Mutating a nanobody against a DNA repair methyltransferase

The target is methylated-DNA--protein-cysteine methyltransferase from an unclassified Bacteroidota organism, or possibly one domain of it: MKVQVFEKAYFKSPIGLLELRGSSKGISKIIFLNESDVSDVDFDVVPECLQDCVNQFKEFFAGKRKEFNLLLDYKGSAFQCKVWKKILDIPYGKVLTYSELSEIVRNLDSIRAVASANSKNPIPIIIPCHRVVGVNHKLVGYLGGIWRKEWLLNFESGITQTTLF

The starting binder is a nanobody (VHH): QVQLVESGGGLVQAGGSLRLSCAASGSFDGFLGTGWYRQAPGKQRELVAAILLLGRTKYADSVKGRFTISRDNAKNTVYLQMNSLKPGDTAVYYCNLKAILSRKLVSYWGQGTQVTVSS

Modelled complex:
């Protein structure tokens, strides 16, 4: 069993509690948590390597940041990493379909493999898998529940919002 | 291009009811959500109620239990039933629709309808 080699921080967001994981090599994972599963969280304790991440999430959910500027340390198969890298290129306020993403990464025969990689995104929100939609712009699914994807898409559709949906 | 037309506003006495309607016309590729905002003189525009693609609703605390949002997909119309109205509900009410058009997440606003609640 390997020794844990990452730091943790917690961020309370409009789409639930986030556990942020990373090291000096960058952000490695974001996990959606139920508040009932973590009772002793100290939100004031933010490791140095995660301080920029917490601050950028504050700015993002306040509507003041549209792009993240963070070092990322995600791992996966060569195909998974190729998919996640292309998802990173989807701008704030825009979407691609799974078909379009599949053609960018490889070809249309890869749609199921692309959808699988999208669902295994280790760093949701920062790697914006919520910006990938299905046929006829159906939401299809999302890591941690489709309601979070719905929320994020509605959030990004506002330009100068004083109050969020 | 989408246009939103609000109707159903007017003058009503405290304790009364109004039903606002917002009819959407035009085309878009995908619906994301719709709702009502309001703005009183000298105040910022605030969310009143929303209904999202999956049917989830949200309400401002000040209107919970008194207002109900609903949507008629066949008529592309969203409604706000406002009961037990108070003078503090006086505002211009704006309809908003959020959608996908040409791979962009877009937001449309109506021109607003005045609601005045007298004591």
């Amino acid at each position: 069993m390997k020794v844990q080699v990452f730091e943790k921080a917690y961020f309370k967001s409009p789409i639930g509690l986030l556990e942020l994981r990373g090291s000096s090599k960058g952000i490695s994972k974001i996990i959606f948590l139920n508040e009932s599963d973590v009772s002793d969280v100290d939100f004031d304790v933010v490791p140095e390597c995660l301080q920029d991440c917490v601050n950028q999430f504050k700015e993002f959910f306040a509507g003041k940041r549209k792009e993240f500027n963070l070092l990322l340390d995600y791992k996966g198969s060569a195909f998974q990493c190729k998919v996640w890298k292309k998802i990173l290129d989807i701008p704030y306020g825009k979407v691609l379909t799974y078909s379009e993403l599949s053609e960018i990464v490889r070809n249309l025969d890869s749609i199921r493999a692309v959808a699988s990689a999208n669902s295994k995104n280790p760093i949701p929100i920062i790697i914006p898998c919520h910006r990938v939609v299905g046929v006829n712009h159906k939401l299809v699914g999302y890591l941690g529940g489709i309601w979070r994807k719905e929320w994020l898409l509605n959030f990004e559709s506002g330009i100068t919002q004083t109050t969020l949906f | 291009q989408v246009q939103l037309v609000e109707s159903g506003g007017g003058l009503v006495q405290a304790g009364g009811s109004l039903r606002l309607s917002c009819a959407a016309s035009g085309s878009f590729d995908g619906f994301l959500g719709t709702g009502w905002y309001r703005q009183a003189p000298g105040k910022q525009r605030e969310l009143v109620a929303a209904i999202l693609l999956l049917g989830r609703t949200k309400y401002a605390d000040s209107v919970k239990g008194r207002f109900t949002i609903s949507r008629d997909n066949a008529k592309n119309t969203v409604y706000l039933q406002m009961n037990s109205l108070k003078p503090g509900d006086t505002a211009v009410y704006y309809c908003n629709l959020k959608a996908i058009l040409s791979r962009k997440l877009v937001s449309y606003w109506g021109q607003g309808t005045q609601v005045t609640v007298s004591s």

Residues are numbered sequentially along each chain, without an antibody numbering scheme. All structures here are models, and every effect on binding is predicted from them rather than measured.

The site combines a target helix carrying E150, L153 and N154 with loops around G93 and H137 and the tail ending at F165. At the start, the binder's CDR3 lies along target residues G93 to V95, CDR2 meets E150 and the tail, and CDR1 reaches H137 and the helix. Each round mutates the current lead, the best design so far, and is judged against it.

Round 1 makes R56K in CDR2, which is predicted to be deleterious. The arginine only grazes target W147 and E150, yet with lysine the binder cannot be placed reliably. Both side chains are positive, and such faint contacts do not explain the loss.

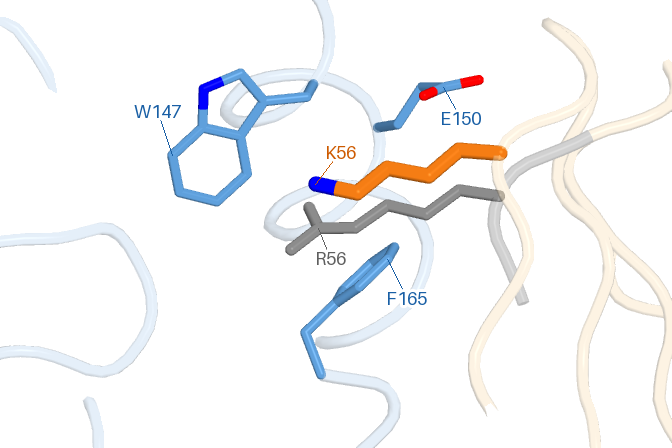
R56K beside target W147, E150 and F165, with the old side chain gray, the new one orange and target residues blue. Dashes in these pictures mark polar contacts in a single prediction; some don't hold up in repeat predictions, and the text doesn't count them.

In round 2, R103I in CDR3 is predicted to be deleterious. R103 forms a salt bridge with target E100 and a backbone hydrogen bond with target V95. The variant has no dependable pose, plausibly because isoleucine cannot supply the charge pair.

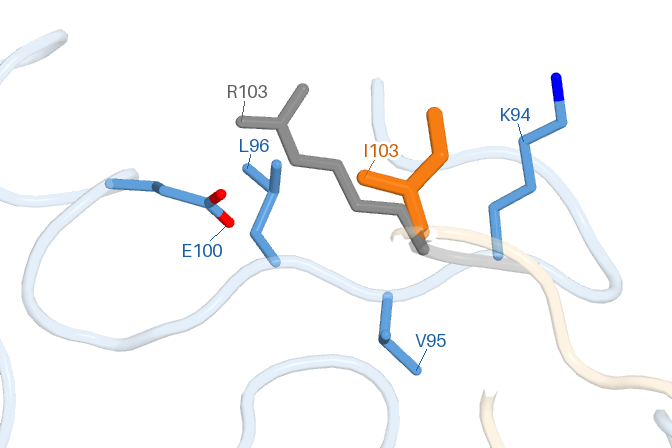
R103I with target K94, V95, L96 and E100.

Round 3 tries G33K in CDR1, and the prediction is strongly deleterious. G33 lies just within reach of target N154 and F165, where a long, charged side chain may not fit. No convincing complex emerges, and the starting design remains the current lead.

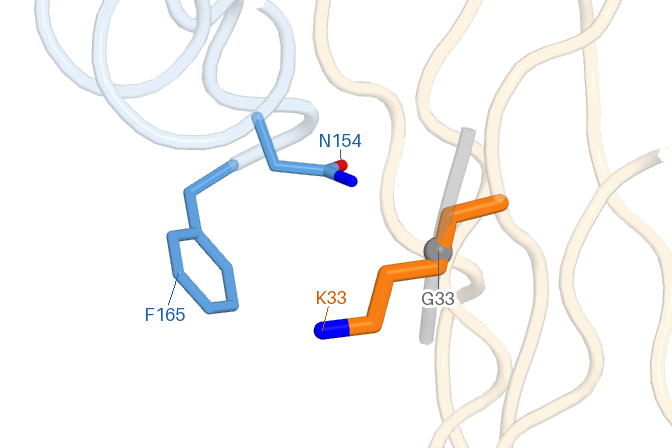
G33K with target N154 and F165.

Round 4 tries G33S, which is predicted to be beneficial. Where glycine hardly made contact, serine hydrogen-bonds to target N154. Elsewhere, binder I100 gains contact with target V95, while binder L32 loses its backbone hydrogen bond to N154 and binder L47 and A50 leave target F165. Position 33 seems to have room for a small polar group, though not for lysine. G33S is carried forward.

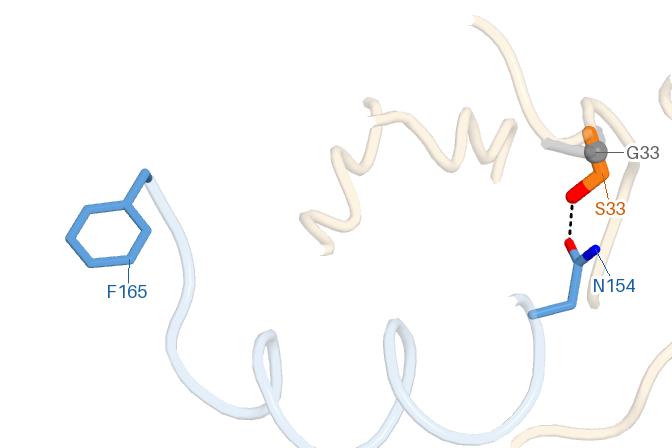
G33S with target N154 and F165.

R103T, in round 5, is predicted to be deleterious. Threonine keeps the backbone bond to target V95 but gives up the salt bridge to E100 and contact with L96. A new backbone hydrogen bond from binder S102 to target H137 apparently does not compensate. Both a hydrophobic and a polar replacement fare worse, suggesting that arginine's charge and reach matter.

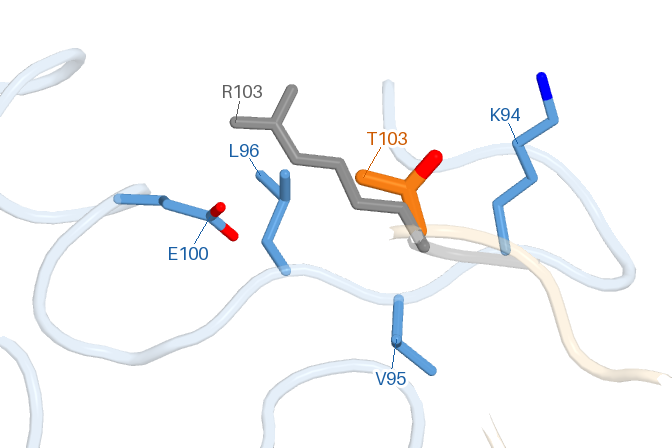
R103T with target K94, V95, L96 and E100.

Round 6 pairs L32Q in CDR1 with L105T in CDR3, a combination predicted to be strongly deleterious. L32 rests against target L153, while L105 nestles among target G93, V95, L153, E156 and S157. The variant cannot be positioned with confidence. Making both leucines polar probably weakens a shared hydrophobic patch, but their effects cannot be separated.

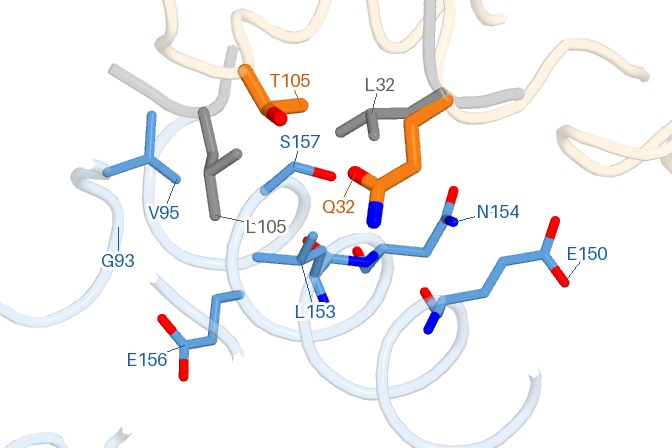
L105T and L32Q laid onto the earlier design's pose, near target G93, V95, L153 and S157.

Round 7 combines L52I in CDR2 with K104D in CDR3 and is predicted to be neutral. I52 keeps the contact with target E150 and adds F165, and D104 turns simple packing against target K94 into a salt bridge. Binder L53 gains contact with E150, while binder I100 loses target V95. The cost of stripping water from the charges may offset the new bridge. Neither mutation is kept.

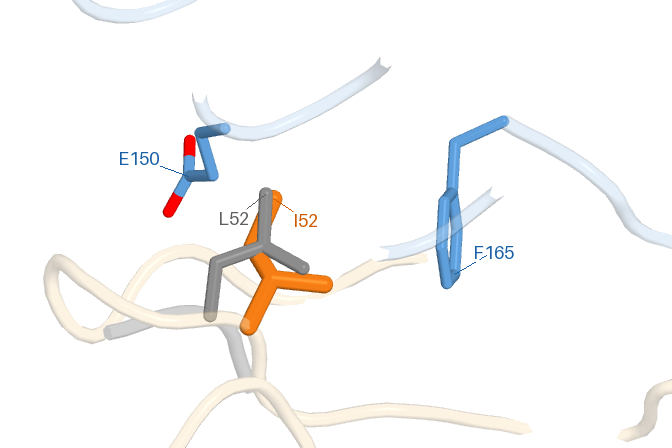
L52I with target E150 and F165.

For round 8, I100N and S107N in CDR3 are together predicted to be strongly deleterious. I100 had leaned on target V95 and H137, whereas S107 only brushed target S157. The variant yields no reliable pose. Losing isoleucine's hydrophobic surface is a likely cause, though neither mutation is tested alone.

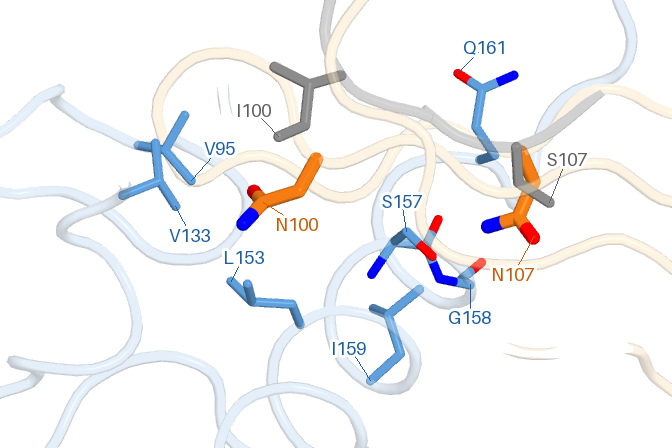
I100N and S107N laid onto the earlier design's pose, near target V95, L153, S157 and I159.

Round 9 introduces K104W, with a beneficial predicted effect. Lysine touched target K94, and tryptophan covers both K94 and G93. The neighbouring binder R103 also settles against target K94 and V95. A broad, flat ring probably suits this loop better than a positive side chain beside another lysine. K104W joins G33S in the current lead.

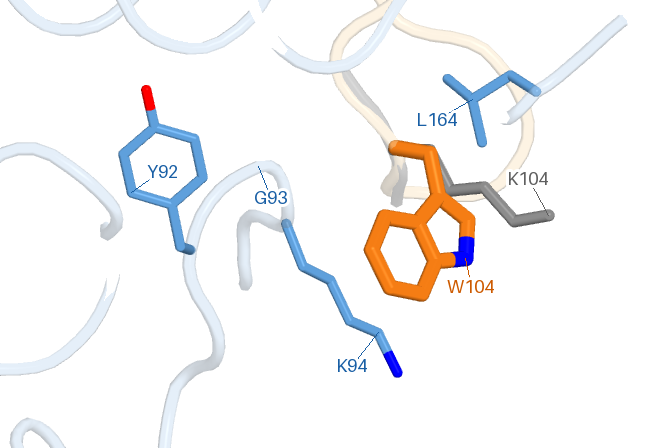
K104W with target Y92, G93, K94 and L164.

Round 10 makes D29E and S33G in CDR1 with L101Y and L105P in CDR3, and the set is predicted to be strongly deleterious. D29 and L101 had only marginal contacts, with target H137 and F165 respectively. No trustworthy pose is found, but chemistry offers two suspects. Glycine lacks the hydroxyl for bonding to target N154, and proline, which has no amide hydrogen, may disrupt the backbone pairing with target G93.

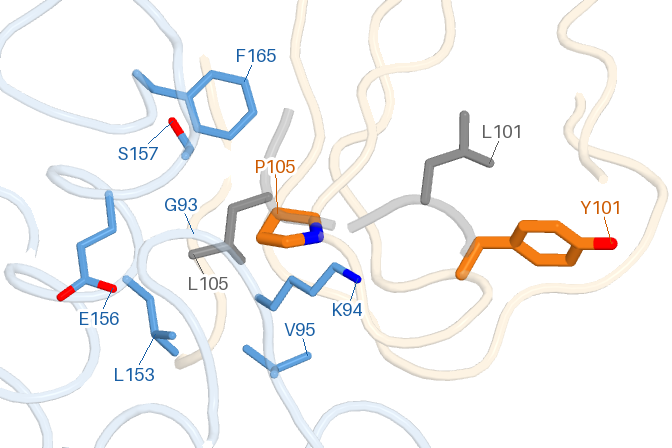
L105P and L101Y near target G93, V95, L153 and F165.

In round 11, K58Y in CDR2 and L105I in CDR3 are predicted to be beneficial as a pair. K58 scarcely reached target W151, whereas tyrosine packs against it, as aromatic rings readily do. I105 preserves leucine's packing partners and the bond to target G93, though not a backbone bond to target T160. The pose shifts: binder L52 meets target N154, binder R56 loses a salt bridge to target E150, and binder R103 stops packing against target V95. Either mutation could drive the gain, and both are kept.

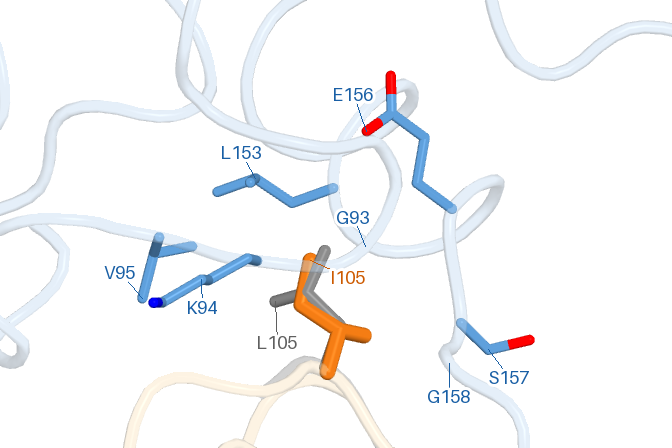
L105I among target G93, V95, L153, E156 and S157.

Round 12 tests L53E in CDR2, and the predicted effect is neutral. The backbone hydrogen bond to target E150 survives, although the new carboxylate sits near that residue's own negative charge. A contact made through the backbone may explain this tolerance. The current lead keeps leucine.

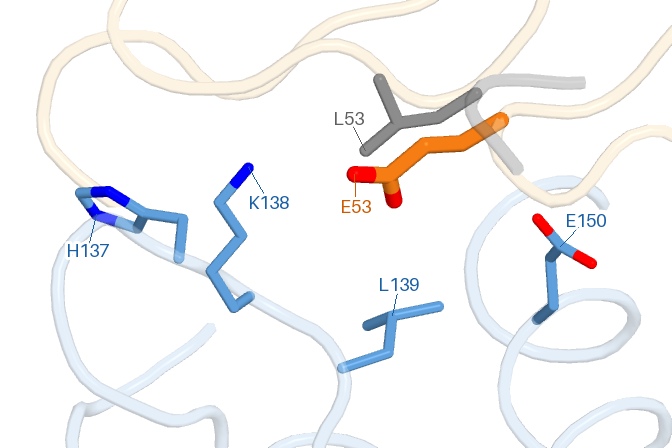
L53E with target H137, K138, L139 and E150.

Round 13 brings L54G and R56I to CDR2, which is predicted to be deleterious. G54 retains the backbone bond to target E150 but loses leucine's packing against I146 and E150. I56 contacts target W147, as arginine did. Binder L53 also loses its bond to E150, and binder L52 its contact with target N154. Glycine may leave a gap and loosen the loop, although R56I could contribute.

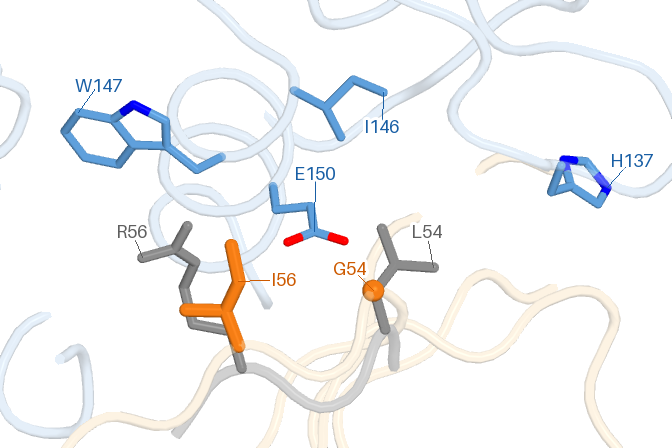
L54G and R56I with target H137, I146, W147 and E150.

Round 14 combines F28Y in CDR1, L53R in CDR2, and L101Y and S102N in CDR3, and is predicted to be beneficial. R53 keeps the backbone bond to target E150 and adds a hydrogen bond to the backbone of target H137. Binder D29 gains a backbone hydrogen bond to H137 too. Positions 28, 101 and 102 make no consistent target contact before or after. Arginine, a long hydrogen-bond donor, is thus the most visible explanation, but it is not isolated. All four mutations enter the current lead.

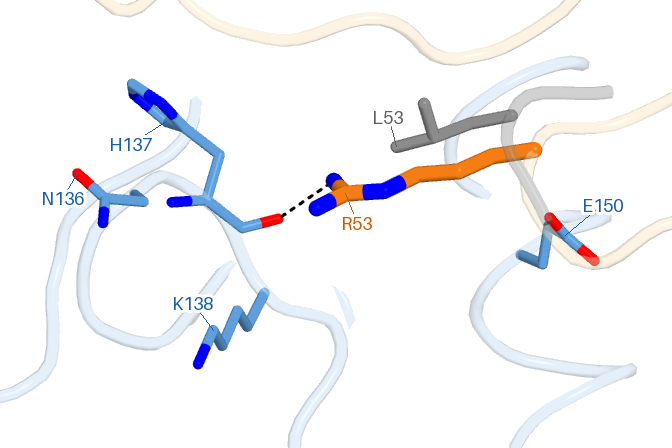
L53R with target N136, H137, K138 and E150.

L32Y in CDR1, the mutation of round 15, is predicted to be strongly deleterious. Leucine only skims target E150, L153 and N154 in the current lead, and tyrosine makes no lasting contact. The pose shifts, breaking binder D29's bond to target H137 and pulling binder L47 and Y58 off target L164 and F165. The larger ring may prevent the binder from seating as before.

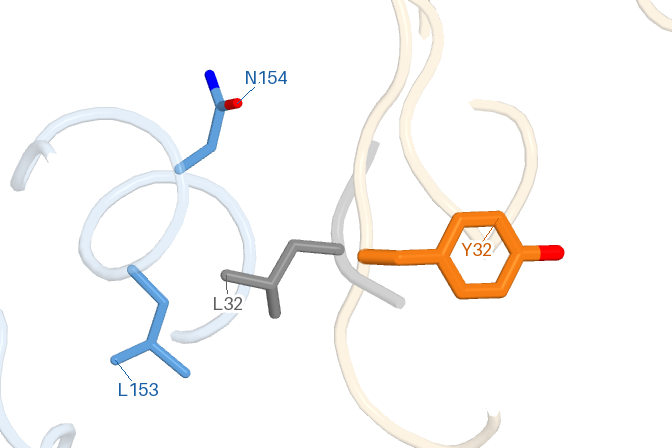
L32Y with target L153 and N154.

Round 16 makes K98R in CDR3, which is predicted to be neutral. Arginine keeps lysine's packing against target N154 and S157 and adds a hydrogen bond to S157. However, binder L47 loses target L164 and binder L52 loses N154, so the changes may cancel. The mutation is not kept.

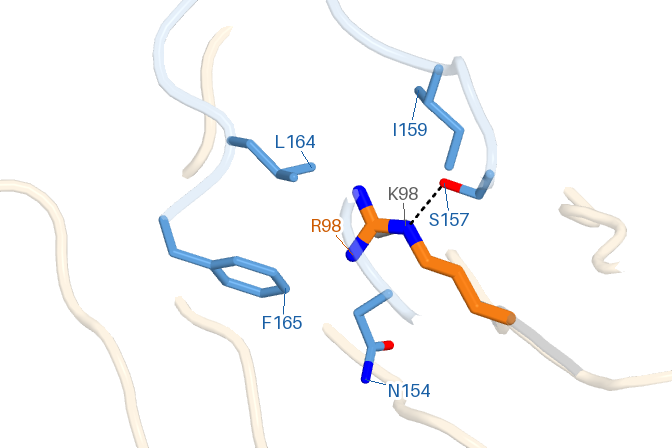
K98R near target N154, S157, I159 and L164.

The best design overall comes from round 14 and is predicted to bind far better than the start. It carries F28Y, G33S, L53R, K58Y, L101Y, S102N, K104W and L105I, and its interface is modelled with confidence.

Its sequence is: QVQLVESGGGLVQAGGSLRLSCAASGSYDGFLSTGWYRQAPGKQRELVAAILRLGRTYYADSVKGRFTISRDNAKNTVYLQMNSLKPGDTAVYYCNLKAIYNRWIVSYWGQGTQVTVSS

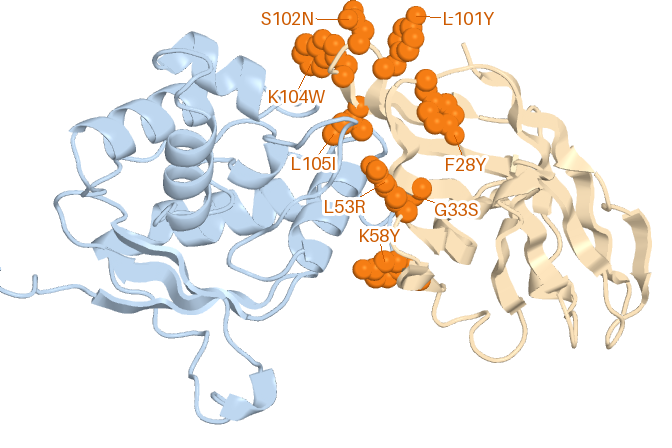
The final complex, with the target pale blue, the binder pale orange and side chains that differ from the start as orange spheres.

Against this target, the predictions favor a CDR3 whose backbone pairs with target G93 and V95. Along it, they prefer arginine at 103 for target E100, tryptophan at 104 over target P91, G93 and K94, and aliphatic side chains at 100 and 105, the latter reaching target L153.

Along the target helix, they favor a small hydrogen-bonding serine at binder position 33 for N154, and CDR2 backbone bonds to E150. Evidence from combined mutations also supports leucine at 54 against target I146, arginine at 53 reaching target H137, and tyrosine at 58 against target W151 and F165.

The predictions disfavor lysine at binder positions 33 and 56, tyrosine at 32, and uncharged replacements at 103. They also disfavor combinations that put polar residues at 100 or 105, proline at 105, or glycine at 54. An added salt bridge or hydrogen bond does not by itself ensure better predicted binding, particularly when packing is lost elsewhere.